# Reshaping a minibinder against a gp53-like protein

A tryptophan sits in one of the β-strands of this binding site, with tyrosines and aliphatic side chains around it. It belongs to the target, a gp53-like domain-containing protein from Megamonas funiformis, of which the sequence here may be a single domain.

Target sequence: LQENNFFRCSILPIVQWGYYAQANNTYNFPITFPNKCFNVILQYTDSANEICLAVISLSNKQFKSVCKGYNGVYRNSPIYMFSIGF

The starting design is a minibinder of 93 residues: DEENEAFTFRFGETEEDREIVRLARELEEKGILSEDELMKFFKKFGRPGQRVFEAAQKYKLSRKELKKAMKKAMKKFKKELKKEAKKKLKKAQ

In silico complex, binder last:
Amino acid sequence: LQENNFFRCSILPIVQWGYYAQANNTYNFPITFPNKCFNVILQYTDSANEICLAVISLSNKQFKSVCKGYNGVYRNSPIYMFSIGF
Amino acid sequence: DEENEAFTFRFGETEEDREIVRLARELEEKGILSEDELMKFFKKFGRPGQRVFEAAQKYKLSRKELKKAMKKAMKKFKKELKKEAKKKLKKAQ
């Protein structure tokens, strides 16, 4: 009976992280953050030339990432994602 | 082309987590931390996981190595969160 209370505490953090096969896509988080997504941090996995990797849309459910090389061409190697929220 | 692989860490899934949940609930119920202070607290203690992520890029960790390192970082984060929660509860007395 008492074990359910700790899942309902709204102040406990949720950390979501992973590997996503394409740098240019919209992805759902493994679970939707119930209250708020604080951030999404992305890391490019390829050691290619200078790139710009950014989160261009963010909600509690999903994020959209884009990656372009210095020359304006899309670069689409895999990315790592790290996110904290509650 | 490989599939996506993503994970969620949250408190309350293990016996180890129960004390942390209890402490956090007590802080919330007593009003010791505002929501803003709590958000700053969690962001600050999320740095170990973030640093593993940054190191994964720098040292070209495999997906398996990253998964293992993240689990270790999250274990350390749990420890720090418990310690800080106890400290704040003592201060409020």

A short binder strand pairs with the backbone of target V15, W17 and Y19. The binder's helices cover the target loop from C9 to P13 and a sheet surface that includes target W17, Y80 and F82. Each trial alters the incumbent, the leading design at that point, and is judged against it. All structures and binding outcomes here are computed predictions, with no experimental measurement behind them.

## Trial 1: Q57→K + R63→K

With Q57→K + R63→K, predicted affinity is lower, and the starting design remains the incumbent. In helix 3, binder Q57 rests against target Q43 and hydrogen-bonds to the backbone of Y44, whereas lysine only grazes that region. In helix 4, binder R63 contacts target Y19 and Y80, and its replacement keeps only Y19. Either loss could matter, and this trial cannot separate them.

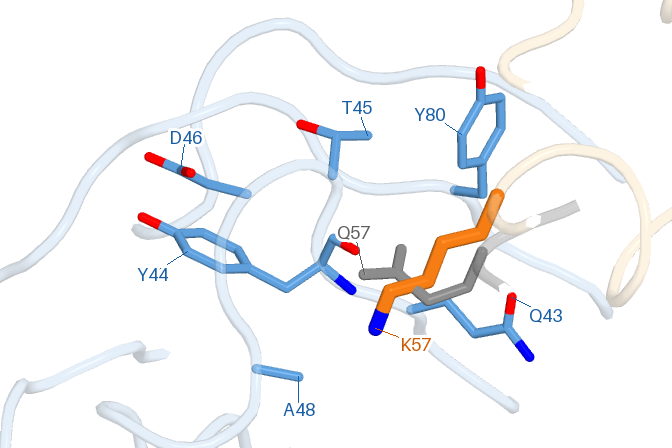
Q57→K near target Q43, Y44, D46 and Y80, with the old side chain in gray, the new one in orange and target residues in blue. The close-ups each come from a single predicted structure, whose polar contacts are dashed; the text goes by what most predictions agree on, which may be fewer bonds.

## Trial 2: F9→E + E13→P

The loop changes F9→E + E13→P are predicted to be severely damaging. Binder F9 originally meets target V15 through both its ring and a backbone hydrogen bond, while binder E13 hardly reaches the target. The variant cannot be placed reliably, so its contacts are unknown. A charge beside the nonpolar valine may be costly, or proline may restrict the loop.

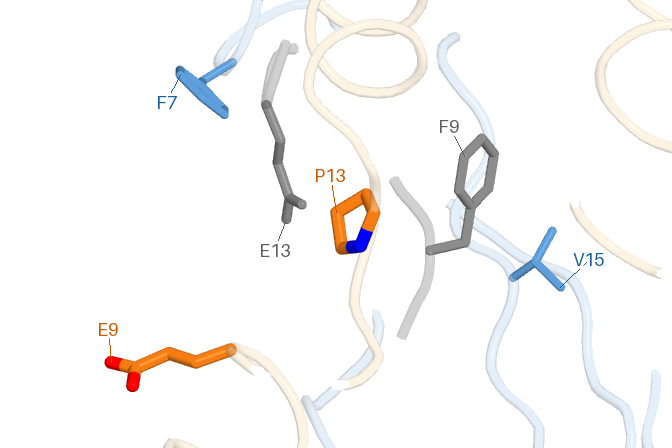
F9→E + E13→P near target F7 and V15, with the variant overlaid on the incumbent's pose.

## Trial 3: F7→G

F7→G makes the design far less likely to bind, by the model. Binder F7 lies in the pairing strand, where it contacts target W17 and hydrogen-bonds to its backbone. With glycine, no dependable binding arrangement emerges. Glycine can still form backbone hydrogen bonds, so the likely causes are the missing aromatic ring and a more flexible strand.

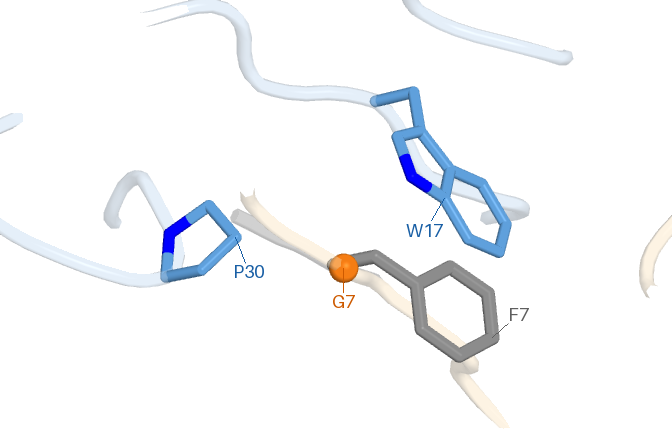
F7→G, shown with target W17 and P30.

## Trial 4: N4→D

The modelled interface deteriorates with N4→D. Just ahead of the pairing strand, binder N4 lies against target Y20 and Y27 and hydrogen-bonds to the backbone of A21. Aspartate retains that bond and the Y20 contact but loses Y27. The two side chains are nearly the same shape, which suggests that this aromatic patch prefers a neutral amide to a negative charge.

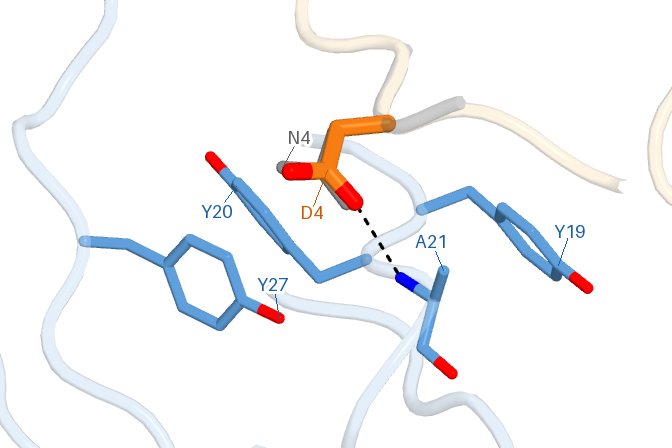
N4→D beside target Y20, A21 and Y27.

## Trial 5: L61→F + R63→K

Together, L61→F + R63→K are predicted to be tolerated, with no clear gain, so neither is kept. Binder loop position 61 only skims target Y80, whether it is leucine or phenylalanine. Binder K63 again holds target Y19 and gives up Y80. Lysine seems acceptable here, although new contacts from binder A56 and Q57 may offset a cost.

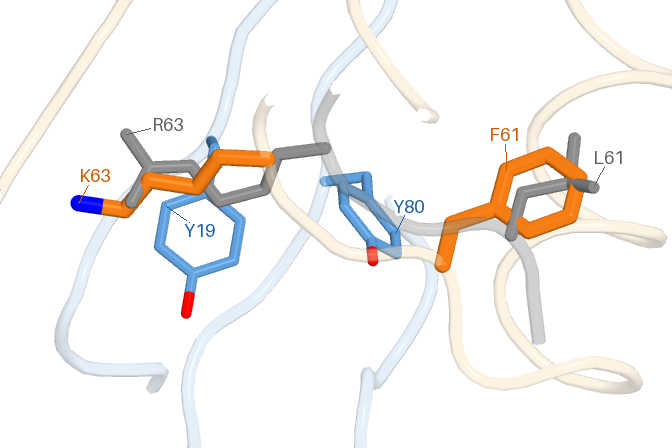
L61→F + R63→K next to target Y19 and Y80.

## Trial 6: A6→M

A6→M is predicted to diminish binding. In the binder's strand, both alanine and methionine contact target Y20 and P30, so the longer side chain finds no new partner. Farther away, binder Q57 loses its hydrogen bond to the backbone of target Y44. Alanine may already fill the available space, with extra bulk shifting how the binder sits.

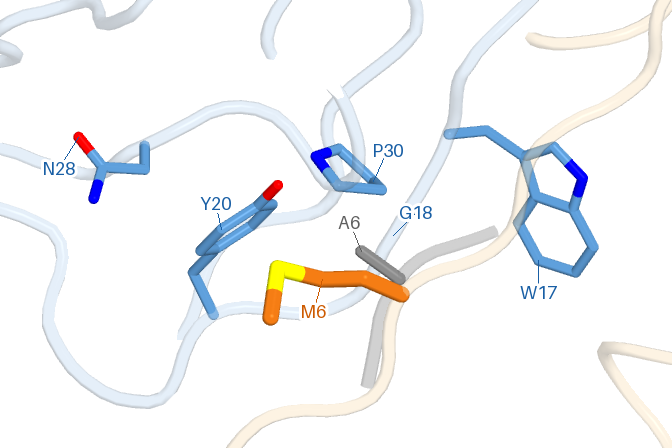
A6→M among target W17, G18, Y20 and P30.

## Trial 7: E3→M

Predicted affinity is probably lower with E3→M, and the change is dropped. Near the binder's N-terminus, glutamate brushes target Y19, and methionine makes similarly faint contact with Y19 and A21. Contacts elsewhere are both gained and lost, leaving no clear explanation.

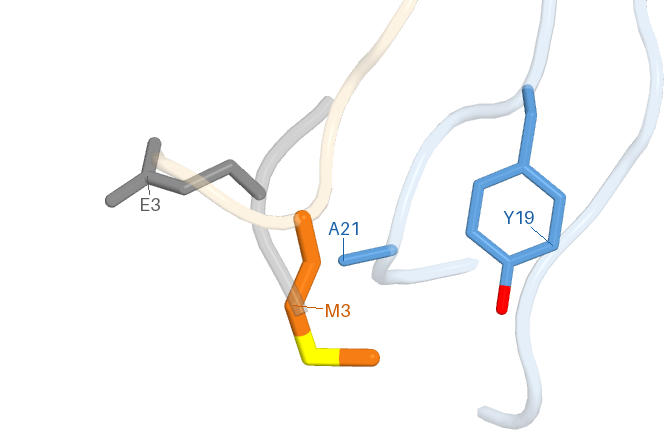
E3→M near target Y19 and A21.

## Trial 8: R10→D

The modelled interface improves with R10→D, and this variant becomes the incumbent. In the loop after the strand, binder R10 leans on target I31, while aspartate has only marginal contact with I14 and I31.

The gains appear elsewhere. Binder E28 adds a contact with target C9 and a hydrogen bond to the backbone of S10, and binder E35 reaches target K36. The benefit therefore seems indirect, perhaps arising because a shorter, oppositely charged side chain lets the binder settle differently.

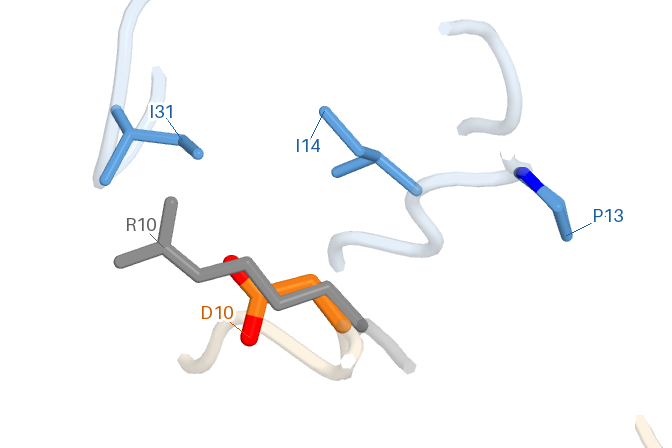
R10→D beside target P13, I14 and I31.

## Trial 9: F9→W + E28→Y

Adding F9→W + E28→Y to the new incumbent lowers predicted affinity. Binder W9 preserves the backbone hydrogen bond to target V15. In helix 1, binder E28 contacts target C9 and I11 and hydrogen-bonds to both the side chain and backbone of S10, but tyrosine makes no lasting contact. Losing that polar attachment is a plausible cause, though the tryptophan may contribute.

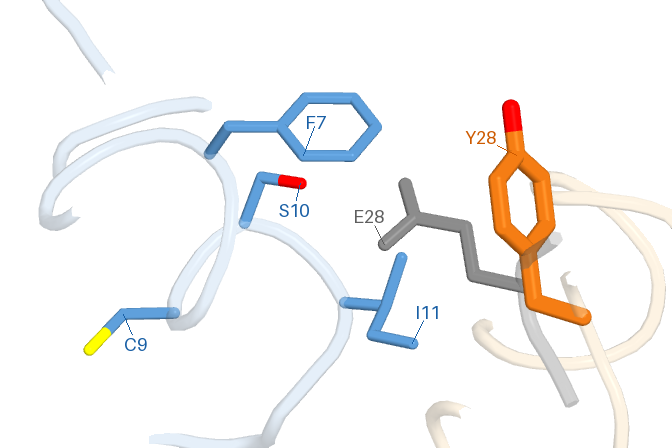
E28→Y by target C9, S10 and I11.

## Trial 10: F77→L

F77→L is predicted to diminish binding sharply. From helix 4, binder F77 rests on target P13, whereas leucine loses the proline and only grazes V15. Binder E28 also loses part of its hold on target C9 and S10. Aromatic rings often stack well against proline, and the shorter, branched leucine probably cannot supply the same reach or flat face.

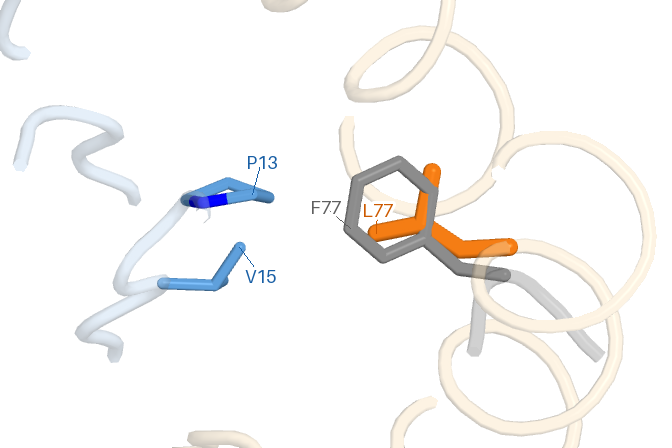
F77→L opposite target P13 and V15.

## Trial 11: Q57→K

On its own, Q57→K leaves the design less likely to bind, by the model. The binder's lysine lies against target Q43 but lacks glutamine's hydrogen bond to the backbone of Y44. A neutral amide can both donate and accept hydrogen bonds, which may suit this spot better than lysine's charged, donor-only tip. Along with trial 5, this points to Q57→K as the likelier liability in trial 1.

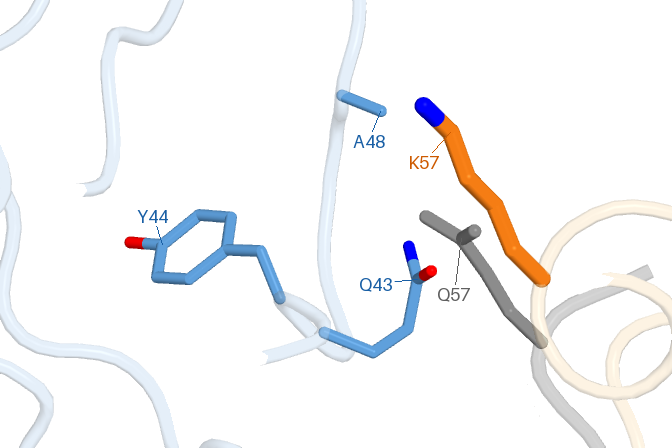
Q57→K alongside target Q43, Y44 and A48.

## Trial 12: K67→S

Predicted affinity is far lower after K67→S. Binder K67, in helix 4, lies against target W17, and the serine variant has no trustworthy placement on the target. Lysine can lay its long carbon chain along an indole ring and offer it a positive charge. Serine can do neither and is less favorable in a helix, so lost contact and weaker local structure are both possible causes.

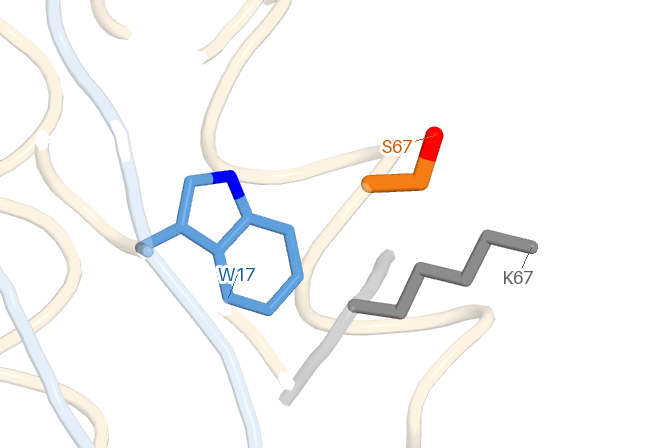
K67→S beside target W17, with the variant superimposed on the incumbent's pose.

## Trial 13: T8→L + E28→N

With T8→L + E28→N, the modelled interface deteriorates greatly. Leucine in the binder's strand keeps threonine's contacts with target Q16 and I31 but loses its hydrogen bond to Q16. Binder N28, shorter than glutamate and uncharged, lets go of target C9, S10 and I11. This echoes trial 9 and suggests that the glutamate matters, although neither trial changes it alone.

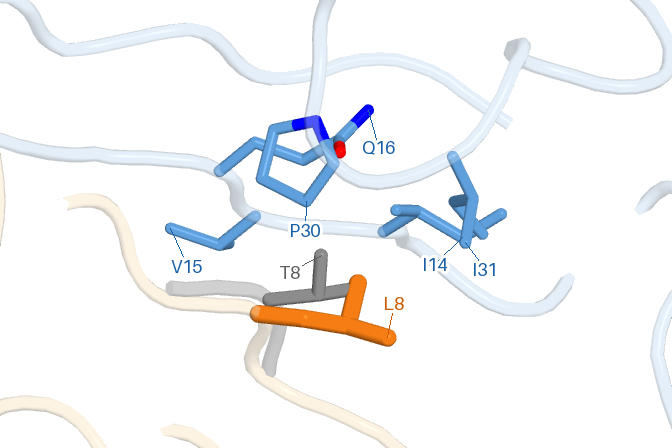
T8→L among target V15, Q16, P30 and I31.

## Trial 14: A6→Y

A6→Y is predicted to be highly damaging. The binder's tyrosine keeps alanine's contact with target P30 but loses Y20, and nearby binder T8 loses its hydrogen bond to target Q16. Since methionine is unfavorable here too, the likely explanation is crowding, with a large side chain disturbing the close approach of the two strands.

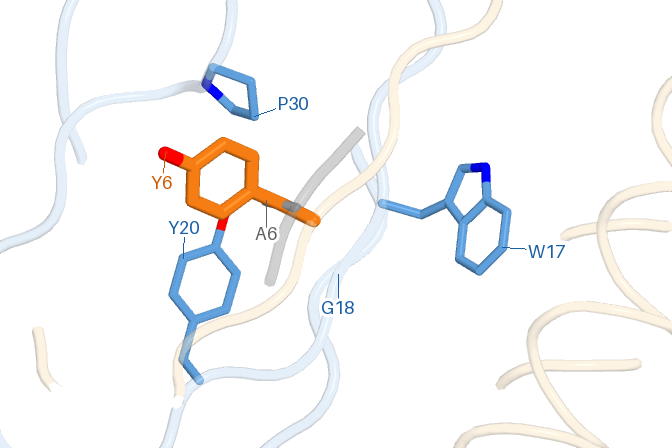
A6→Y with target W17, G18, Y20 and P30.

## Trial 15: R63→L

By the model, R63→L makes binding much less likely. Binder R63 spans target Y19 and Y80, while leucine scarcely reaches Y19. Lysine, tolerated alongside L61→F in trial 5, does maintain the Y19 contact. These tyrosines therefore seem to favor a long, positively charged partner over a shorter hydrophobic one.

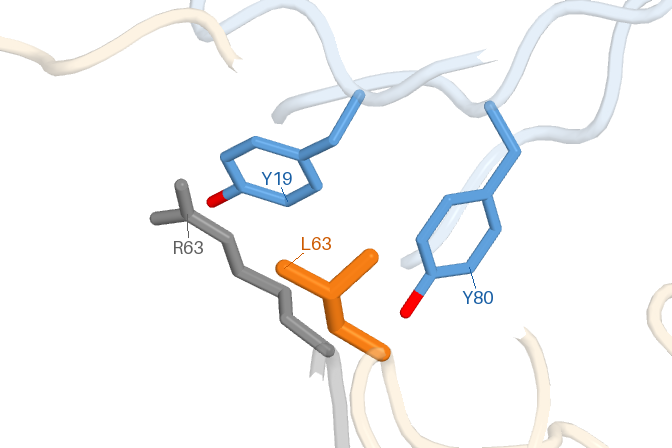
R63→L near target Y19 and Y80.

## Trial 16: T8→A + F9→I

T8→A + F9→I is predicted to boost binding, and both changes join R10→D in the incumbent. Binder A8 still contacts target Q16 and I31, despite giving up threonine's hydrogen bond. Binder F9 has only its backbone bond to target V15 in the outgoing incumbent; isoleucine keeps that bond and also nestles against target I14 and V15.

A β-branched residue favors an extended backbone and may suit the end of the pairing strand, but neither change can be credited alone. The hydrogen bond to target Q16 appears dispensable in this combination, which weakens it as an explanation for trial 13.

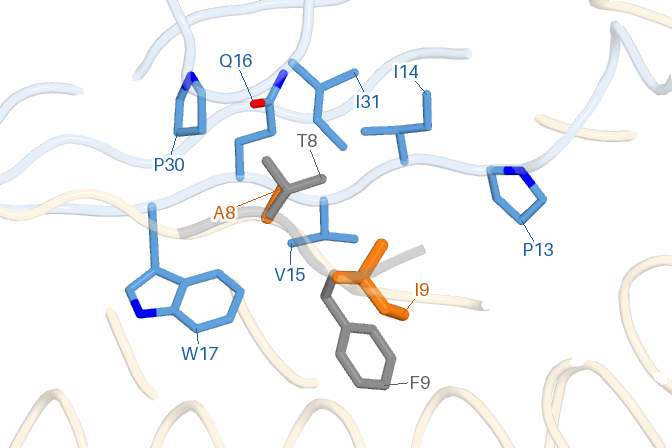
T8→A + F9→I along target I14, V15, Q16 and I31.

## Trial 17: E5→L + F53→L

The pair E5→L + F53→L gives much lower predicted affinity. Binder E5 pairs with the backbone of target Y19, and binder F53, in helix 3, sits among target I41, Q43, Y80, M81 and F82. The variant's position is too uncertain to reveal new contacts. Disturbing the strand and the sheet-facing ring at once may be more than the interface can absorb.

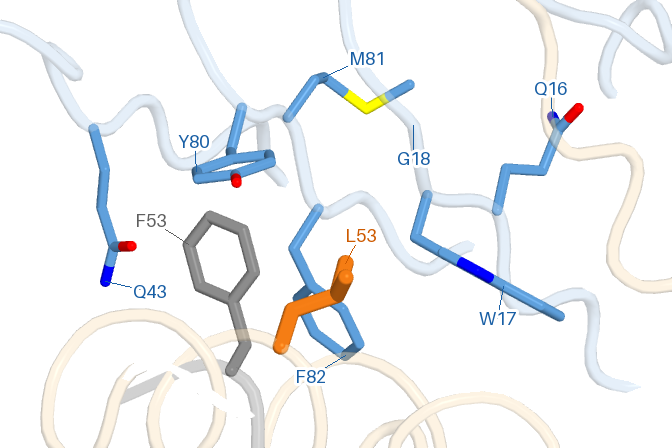
F53→L near target Q43, Y80, M81 and F82, with the variant overlaid on the incumbent's pose.

## Trial 18: Q50→L

Predicted affinity is essentially unchanged by Q50→L, so the incumbent stays. Binder Q50, in helix 3, contacts target I41 and F82, and leucine touches both only lightly. New contacts from binder F42, F53 and A56 may compensate. A more hydrophobic side chain does not automatically help, even opposite a hydrophobic surface.

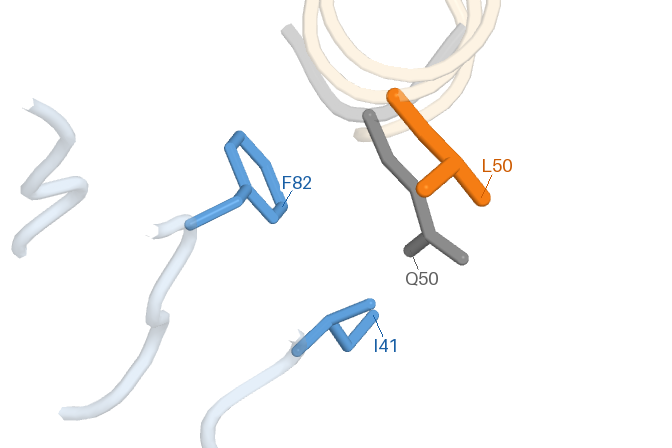
Q50→L facing target I41 and F82.

## Trial 19: A6→V + F53→L

The modelled interface deteriorates with A6→V + F53→L, and neither change is kept. Binder V6 retains target Y20 and P30, but nearby binder A8 loses target Q16 and I31, consistent with crowding along the strand. Binder L53 keeps target Y80, M81 and F82 while losing I41 and Q43, including the hydrogen bond from its own backbone to Q43. Either change could be responsible. This variant does have a defined placement, so F53→L does not always cause the disruption seen in trial 17.

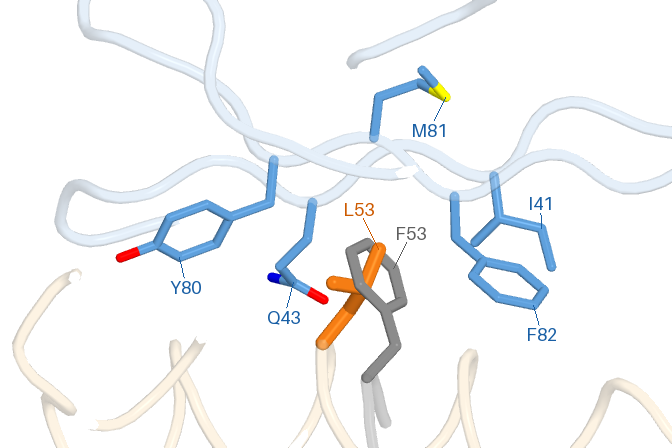
F53→L among target I41, Q43, Y80, M81 and F82.

## The resulting design

The best design overall comes from trial 16 and carries T8→A + F9→I + R10→D. Its predicted affinity is far higher than that of the starting design, and its interface is modelled with confidence.

Final sequence: DEENEAFAIDFGETEEDREIVRLARELEEKGILSEDELMKFFKKFGRPGQRVFEAAQKYKLSRKELKKAMKKAMKKFKKELKKEAKKKLKKAQ

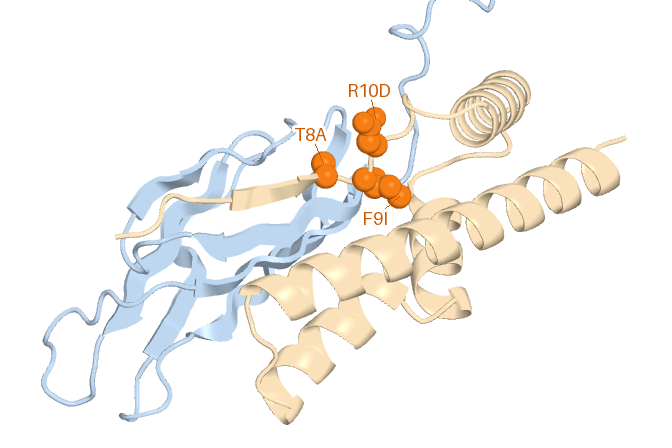
The whole final complex, with the target in pale blue, the binder in pale orange and side chains that differ from the start as orange spheres.

## What this target wants from a binder

The predictions favor a binder strand that pairs closely with target V15, W17 and Y19. Along this stretch of the binder, they prefer a neutral amide at position 4 for target Y20 and Y27, a small alanine at 6, and phenylalanine at 7 for target W17. Alanine at 8 and isoleucine at 9 are predicted to be advantageous as a pair. Aspartate is favored over arginine at 10, apparently through an indirect effect.

In the binder's helices, the model favors an aromatic ring at 77 against target P13, glutamine at 57 near target Q43, and a long, positively charged side chain at 63 beside target Y19 and Y80. Lysine is strongly preferred to serine at 67, although its contact with target W17 is not evident in the final complex. Binder E28, which bonds to target S10, and binder F53, which covers the sheet around target F82, also look worth preserving, on the weaker evidence of paired changes.

The predictions argue against adding bulk at binder position 6, removing the side chain at 7, or placing aspartate at 4 or lysine at 57. They also discourage treating leucine as a general substitute: it is neutral at 50 and strongly disfavored at 63 and 77, where reach, charge or ring shape seems to count for more than hydrophobicity alone.